Biochemist: Which surface of the target, a bacterial methylated-DNA--protein-cysteine methyltransferase, does this minibinder cover?

Structural biologist: A helix near the C-terminus, the tail beyond it and a loop near the N-terminus. All structures and changes in binding here are predictions, not measurements.

Biochemist: The target sequence is: MDLLLDEVESPLGVMLLAAGGGAVHGLDFADCAPRLRTLLEARYGAVTLRSAADPHGLSGRLRSYWRGDLGALSGVPVEPGGTPFQRRVWAEVQRIPPGATRSYGEVAASLGQPSASRAVGLANGRNPVCLVIPCHRVVGARGDLTGYAGGIERKRWLLAHEGASGEAGERLVRH

The binder starts as: MEEIEKILEKYGVLEKPQYSVLYKKRKRKGKISIIVMIFDKKKGKGLFFEFDEKKFKKFLKEFEKELKKFLQ

The two are predicted to dock like this:
């Protein structure tokens, strides 16, 4: 599989964007890069990542998001692979707009499987296209952040950047 | 002090090679809440603070030298 790779600066570190056929196949922070490469190799077998600037205009949309255009990632095509259940979870997660959050249980209920919140959490944590599939917007029932593959501090930053209130029952960190 | 606050309000997010700062001022139930985050891009770690206006002004005074160095 031949994919185009770009490096995109962000306030949270360099991001790696792997694109092909006009879609994002992987997006992750560079300090997590073994995770992204491992996922792409598991999905496609042999993968060639060729450096390219702004493949299909996708890096430009990501840069716009970081500059504060929170809608810039809306409608970006993704090719995340995954199981049918994972893809259903990720599709529901993509519907969560910037500034909003949903609980794992709410996502499970919208899939017609209200008892599957733990499975939603596992699928959410295996998201290969961060930000475009906004797994950082999925939180615990009380607004607790619980975890994030890029680190809970990055999740908190993203929610603050987007103006999201995850504050039902949660006090923010003391200084 | 006012210079630092005006810069933070103007940009919202300030990026340097190792550290980034996010500043958000928002009104919540009639009260002003100020969020400051400092993220270390090399370590992948951050600090998160939330202040009322009084505590934020005190924070700015206490860390004036460090903040000025960062903003340069």
């Amino acid at each position: 599989m031949d994919l185009l790779l770009d490096e995109v600066e962000s306030p949270l570190g360099v991001m790696l964007l792997a694109a092909g056929g006009g879609a994002v196949h992987g997006l992750d922070f560079a300090d997590c890069a073994p995770r992204l490469r491992t996922l792409l190799e598991a999905r496609y077998g042999a993968v060639t990542l060729r450096s390219a600037a702004d493949p299909h205009g996708l890096s430009g949309r990501l840069r716009s998001y970081w500059r504060g255009d929170l809608g810039a990632l809306s409608g970006v095509p993704v090719e995340p692979g995954g199981t049918p259940f994972q893809r259903r979870v990720w599709a529901e997660v993509q519907r969560i707009p910037p500034g909003a959050t949903r609980s794992y249980g709410e996502v499970a209920a919208s899939l017609g499987q209200p008892s599957a919140s733990r499975a939603v959490g596992l699928a959410n944590g295996r998201n290969p296209v961060c930000l475009v599939i906004p797994c950082h917007r999925v939180v615990g029932a009380r607004g607790d952040l619980t975890g994030y593959a890029g680190g809970i501090e990055r999740k908190r930053w993203l929610l603050a950047h987007e103006g999201a209130s995850g504050e039902a029952g949660e006090r923010l960190v003391r200084h | 002090m006012e210079e630092i606050e005006k810069i933070l309000e103007k940009y919202g997010v300030l990026e340097k090679p190792q550290y980034s700062v996010l500043y958000k001022k928002r009104k919540r139930k009639g009260k002003i809440s100020i969020i400051v985050m400092i993220f270390d891009k090399k370590k992948g770690k951050g600090l998160f603070f939330e202040f009322d206006e009084k505590k934020f002004k005190k924070f700015l005074k206490e860390f004036e030298k460090e903040l000025k160095k960062f903003l340069q």

How do they meet?

Structural biologist: Three binder strands lie across the target's helix, with L22, M37 and F39 around target W157, and F48 against target R156. Binder S20 and K41 meet the target loop at P11. Residues numbered above 150 always belong to the target.

Biochemist: The first trial is K41N+F49Y. How does it fare?

Structural biologist: It ranks far worse. In its binder loop, K41 lies along target P11, L12 and G13, which the shorter asparagine only grazes. The binder shifts, and its V13 loses target P11 and W157. Position 49, in the third strand, has no lasting contact either way, so I suspect the lost lysine.

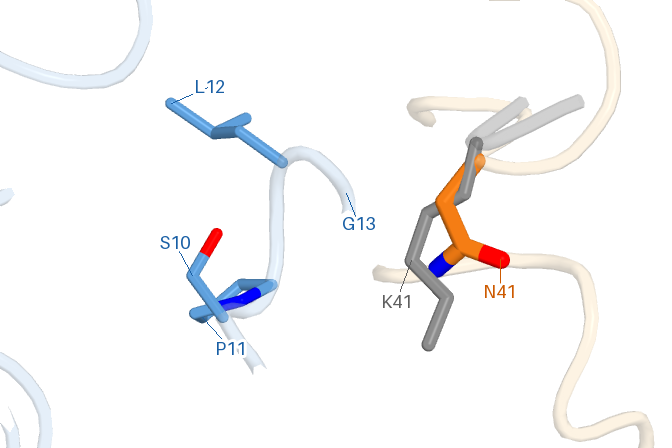
K41N beside target P11, L12 and G13, with the old side chain gray, the new one orange and target residues blue. In every panel, a dashed line is a polar contact in that particular model; a bond that most other predictions lack is treated as absent in the text.

Biochemist: And K24L+F48H?

Structural biologist: That ranks worse than the start. In the first strand, K24 hydrogen-bonds to the backbone of target H161; leucine cannot, and rests on A160 instead. In the third, histidine keeps R156 but gives up phenylalanine's greasy contacts with L172 and V173. Either loss could matter.

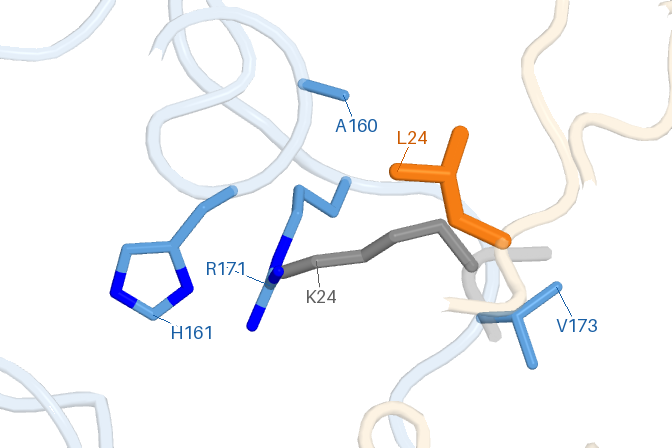
K24L with target A160 and H161.

Biochemist: What about E15L+F39S+E50Q+K55Y?

Structural biologist: It is predicted to be very harmful, with no reliable pose. From the second strand, F39 spans target L12, E153, R154 and W157, which a small serine could hardly cover. Loop residue E15 also touches target S10 and P11, while positions 50 and 55 make little or no contact.

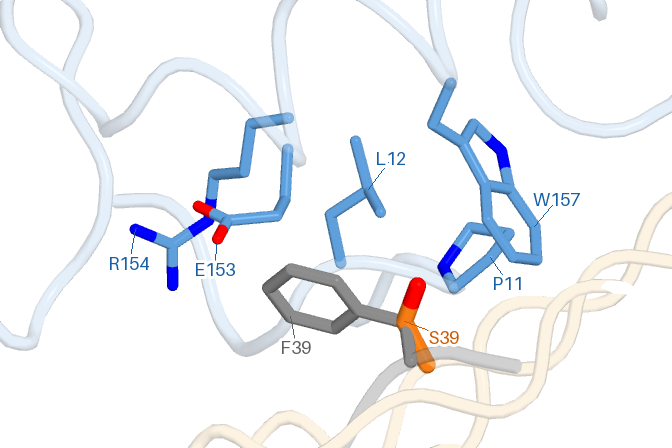
F39S laid onto the earlier pose, with target L12, E153, R154 and W157.

Biochemist: Next is L22F+G46A+E50K.

Structural biologist: Far worse, and the binder cannot be placed with confidence. L22, in the first strand, sits against target W157, A160 and H161, where a rigid ring may be too bulky. The two third-strand positions only brush the target, but cannot be excluded.

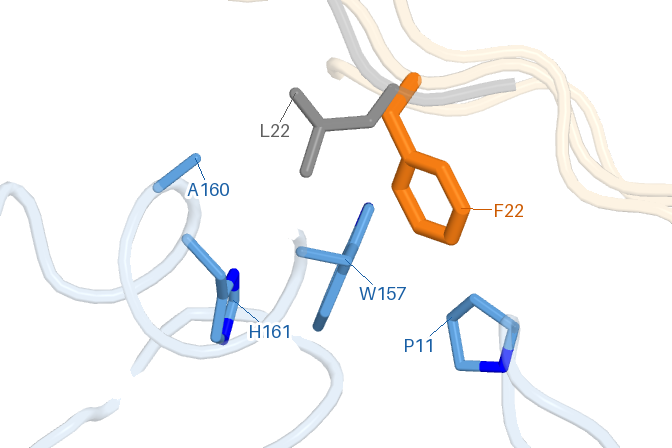
L22F with target W157, A160 and H161.

Biochemist: How does E15N+L22Q+K24T+F51L do?

Structural biologist: It ranks better and becomes the best design so far. Glutamine keeps leucine's three neighbours and adds hydrogen bonds to the backbone of W157 and H161. That may outweigh the losses as the pose shifts: T24 lacks lysine's hydrogen bond, and binder V13 and N15 leave the target loop. Position 51 stays off the interface. No mutation can be credited alone.

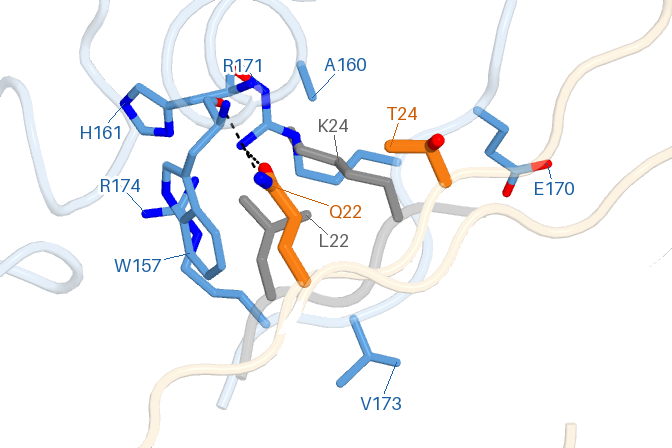
L22Q+K24T with target W157, A160 and H161.

Biochemist: Building on that, E5K+V21F+Q22D+K41I?

Structural biologist: The set is predicted to be very harmful. Aspartate, shorter and without a side-chain donor, loses both of glutamine's hydrogen bonds and touches only W157. I41 lets go of target L12. Little changes at position 21 or at helix position 5, and a new hydrogen bond from binder G46 to E153 evidently does not compensate.

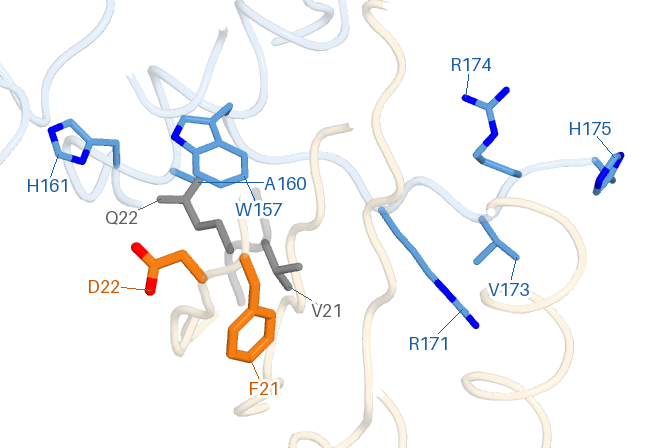
Q22D+V21F with target W157, A160 and H161.

Biochemist: What happens with S20Y+V21W+R28W?

Structural biologist: These three first-strand aromatics rank far worse, leaving no dependable pose. S20 hydrogen-bonds to the backbone of target P11 and tucks against W157, probably too tight a spot for tyrosine. V21 and R28 have little or no contact to lose.

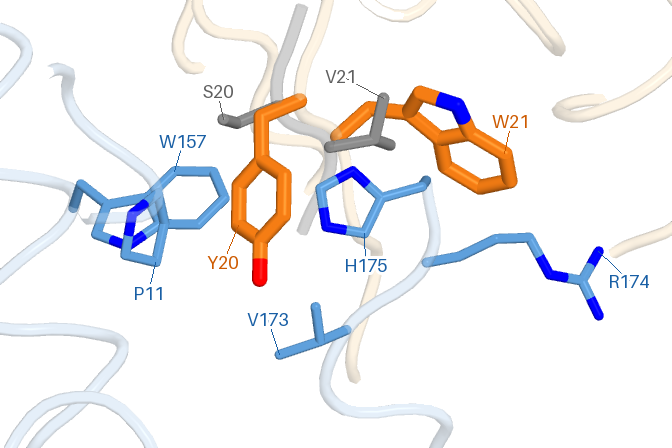
S20Y+V21W with target P11 and W157.

Biochemist: And Q22M+K25V+M37H?

Structural biologist: This ranks better, and all three mutations carry forward. Methionine gives up glutamine's hydrogen bonds but still covers W157, A160 and H161, so a flexible, unbranched shape may matter more than polarity. The pose shifts, V25 in the first strand grazes E167 and A168, and H37 in the second keeps W157 but loses A160. The contacts do not clearly explain the gain.

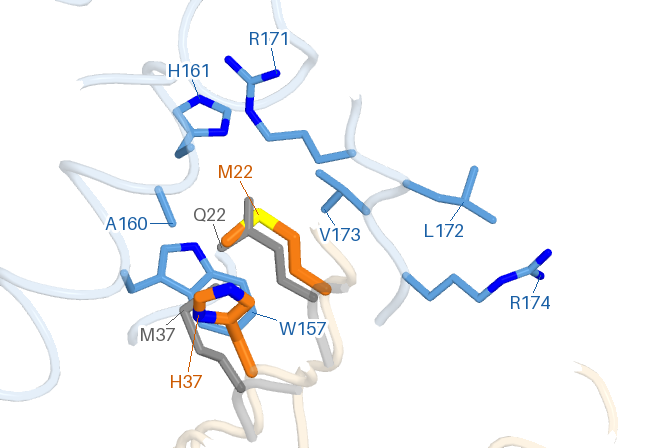
Q22M+M37H with target W157, A160 and H161.

Biochemist: Then S20M+R28Y+I38M?

Structural biologist: It ranks far below the best design so far. Methionine still touches target P11 and W157 but cannot make serine's hydrogen bond. Tyrosine removes the salt bridge that R28 now forms with E167, and binder M22 slips off H161. Second-strand position 38 only skims W157 either way. The lost polar contacts are plausible causes.

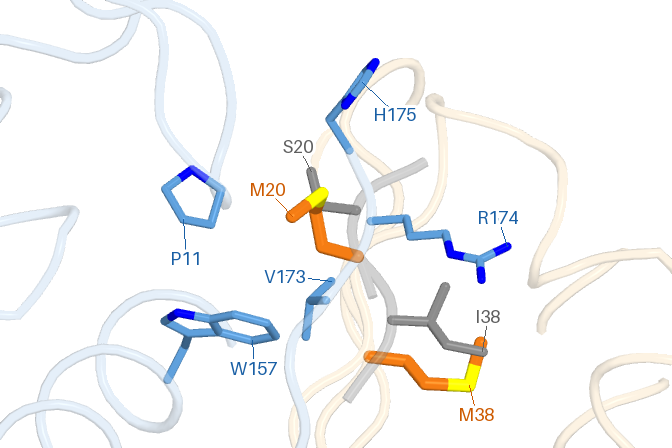
S20M+I38M with target P11 and W157.

Biochemist: What does M22W+F48Q give?

Structural biologist: A far worse ranking, and no trustworthy pose. Tryptophan may not fit where methionine lies against the target helix, while glutamine removes the ring resting on R156. The two effects cannot be separated.

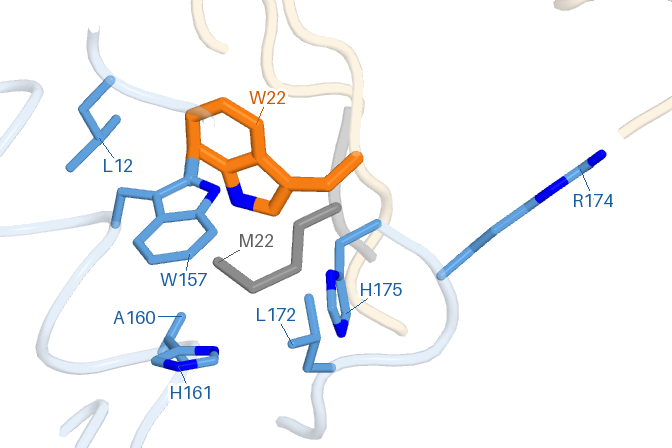
M22W with target W157, A160 and H161.

Biochemist: How about L14M+M22E+K27N?

Structural biologist: Very harmful in the prediction, again without a convincing placement. Neither L14, in a loop, nor K27, in the first strand, holds the target steadily. That points to glutamate, whose charge would be costly to bury against W157 and A160.

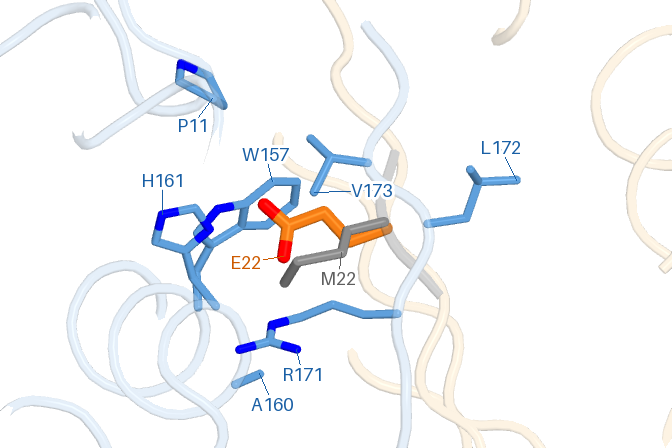
M22E laid onto the earlier pose, with target W157, A160 and H161.

Biochemist: And S20N+M22P+T24L+F48H?

Structural biologist: That ranks far worse, and its pose is uncertain. Proline lacks a backbone NH and could distort the first strand, besides removing methionine's reach. Asparagine may upset serine's fit at target P11. T24's light contacts and F48's contact with R156 are also at stake.

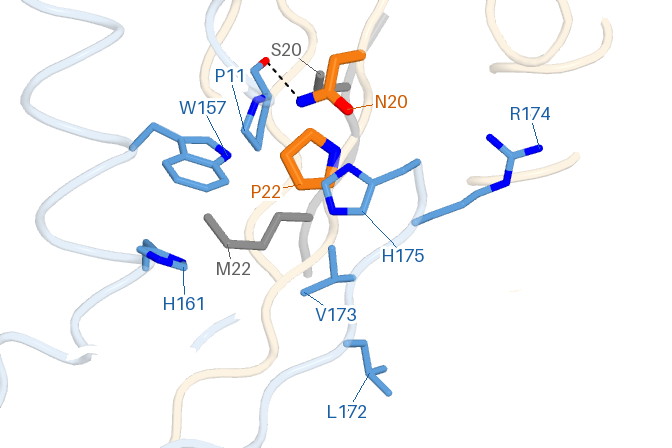
M22P+S20N with target P11, W157 and H161.

Biochemist: What of M22L+I34L+F48H?

Structural biologist: It is predicted to be harmless, ranking about the same, and is not carried forward. Leucine keeps W157 and A160 but misses H161. H48 stays on R156 and hydrogen-bonds to it and E153, while binder H37 gains R156 and A160. Second-strand position 34 stays clear of the target. Gains and losses may cancel.

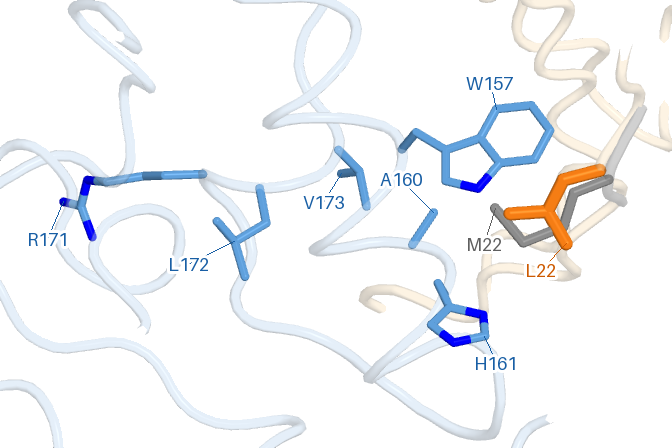
M22L with target W157, A160 and H161.

Biochemist: How does M22W+R28K rank?

Structural biologist: Far worse. Lysine preserves the salt bridge to E167, so tryptophan is the likelier cause. It keeps W157 but trades A160 and H161 for L172 and H175 in the target's tail. The binder shifts and its F39 loses W157. New backbone hydrogen bonds from binder Y23 to V173 and R174 apparently cannot offset the weakened cover of the helix.

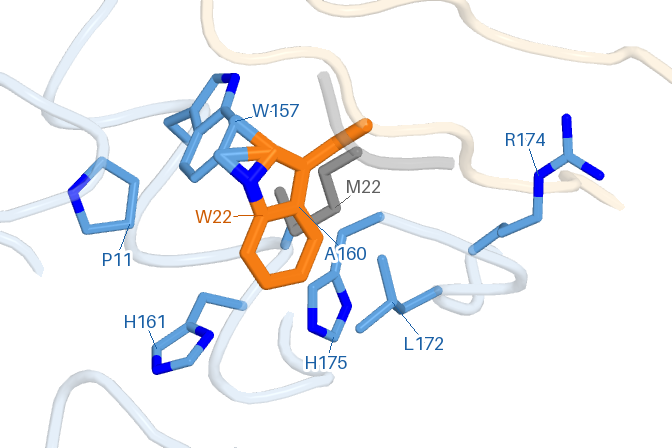
M22W with target W157, L172 and H175.

Biochemist: And Y23L+T24Y?

Structural biologist: The pair is predicted to be helpful and gives the best design so far. Both first-strand positions go from glancing contacts to close ones. L23 lies against target L172 and pairs with its backbone, while Y24 spreads its ring over A160, E167 and R171. As the pose shifts, binder V25 pairs with the backbone of A168, R26 meets G166 and E5 reaches L172. The gain probably comes from engaging the tail while M22 still holds the helix.

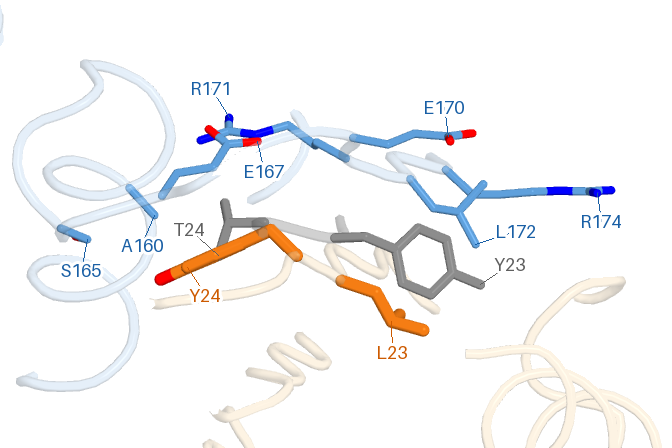
T24Y+Y23L with target A160, E167, R171 and L172.

Biochemist: From there, M22G+Y24E+K41I?

Structural biologist: It ranks far worse, with no credible pose. Glycine removes the side chain covering W157, A160, H161 and R171. Glutamate replaces the ring with a negative charge near E167, and isoleucine alters the contact with target P11 and G13. Any of these could contribute.

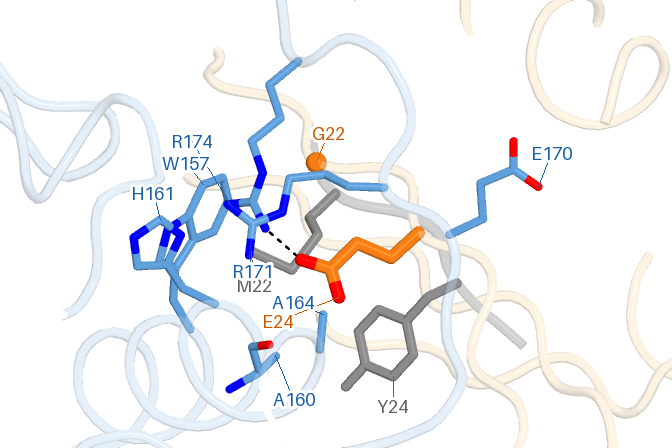
Y24E+M22G with target W157, A160, H161 and R171.

Biochemist: Which design is best overall?

Structural biologist: The one carrying E15N+L22M+Y23L+K24Y+K25V+M37H+F51L relative to the start. It ranks far better than the starting design, with a confidently predicted interface.

Its sequence is: MEEIEKILEKYGVLNKPQYSVMLYVRKRKGKISIIVHIFDKKKGKGLFFELDEKKFKKFLKEFEKELKKFLQ

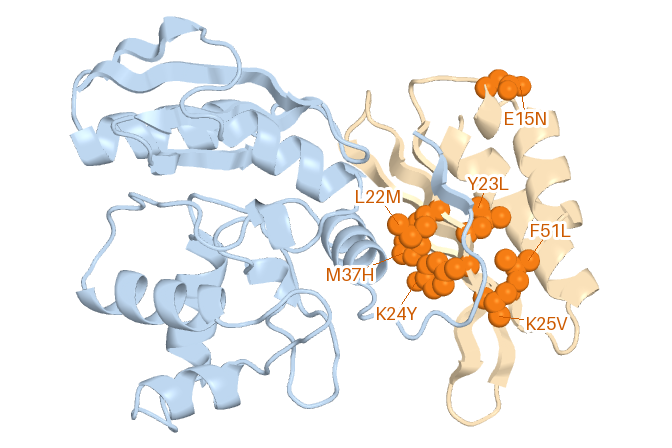
The final complex, with the target pale blue, the binder pale orange and side chains that differ from the start as orange spheres.

Biochemist: So what does this target want from a binder?

Structural biologist: The mutations all come in groups, so single-position preferences are inferences. The predictions favor a medium-sized, uncharged side chain at binder position 22, against target W157, A160 and H161: methionine, glutamine or leucine. Every variant with an aromatic, an acid, proline or glycine there ranks far worse.

At the target's loop, they favor a small hydrogen-bonding serine at binder position 20, phenylalanine at 39 and a long lysine at 41. Position 48 takes phenylalanine against R156, or histidine in some settings, with histidine at 37 beside it.

Along the tail, they favor leucine at 23 and tyrosine at 24, with the first strand's backbone pairing to target A168, L172 and R174. Avoid gaining that tail at the expense of the helix around W157.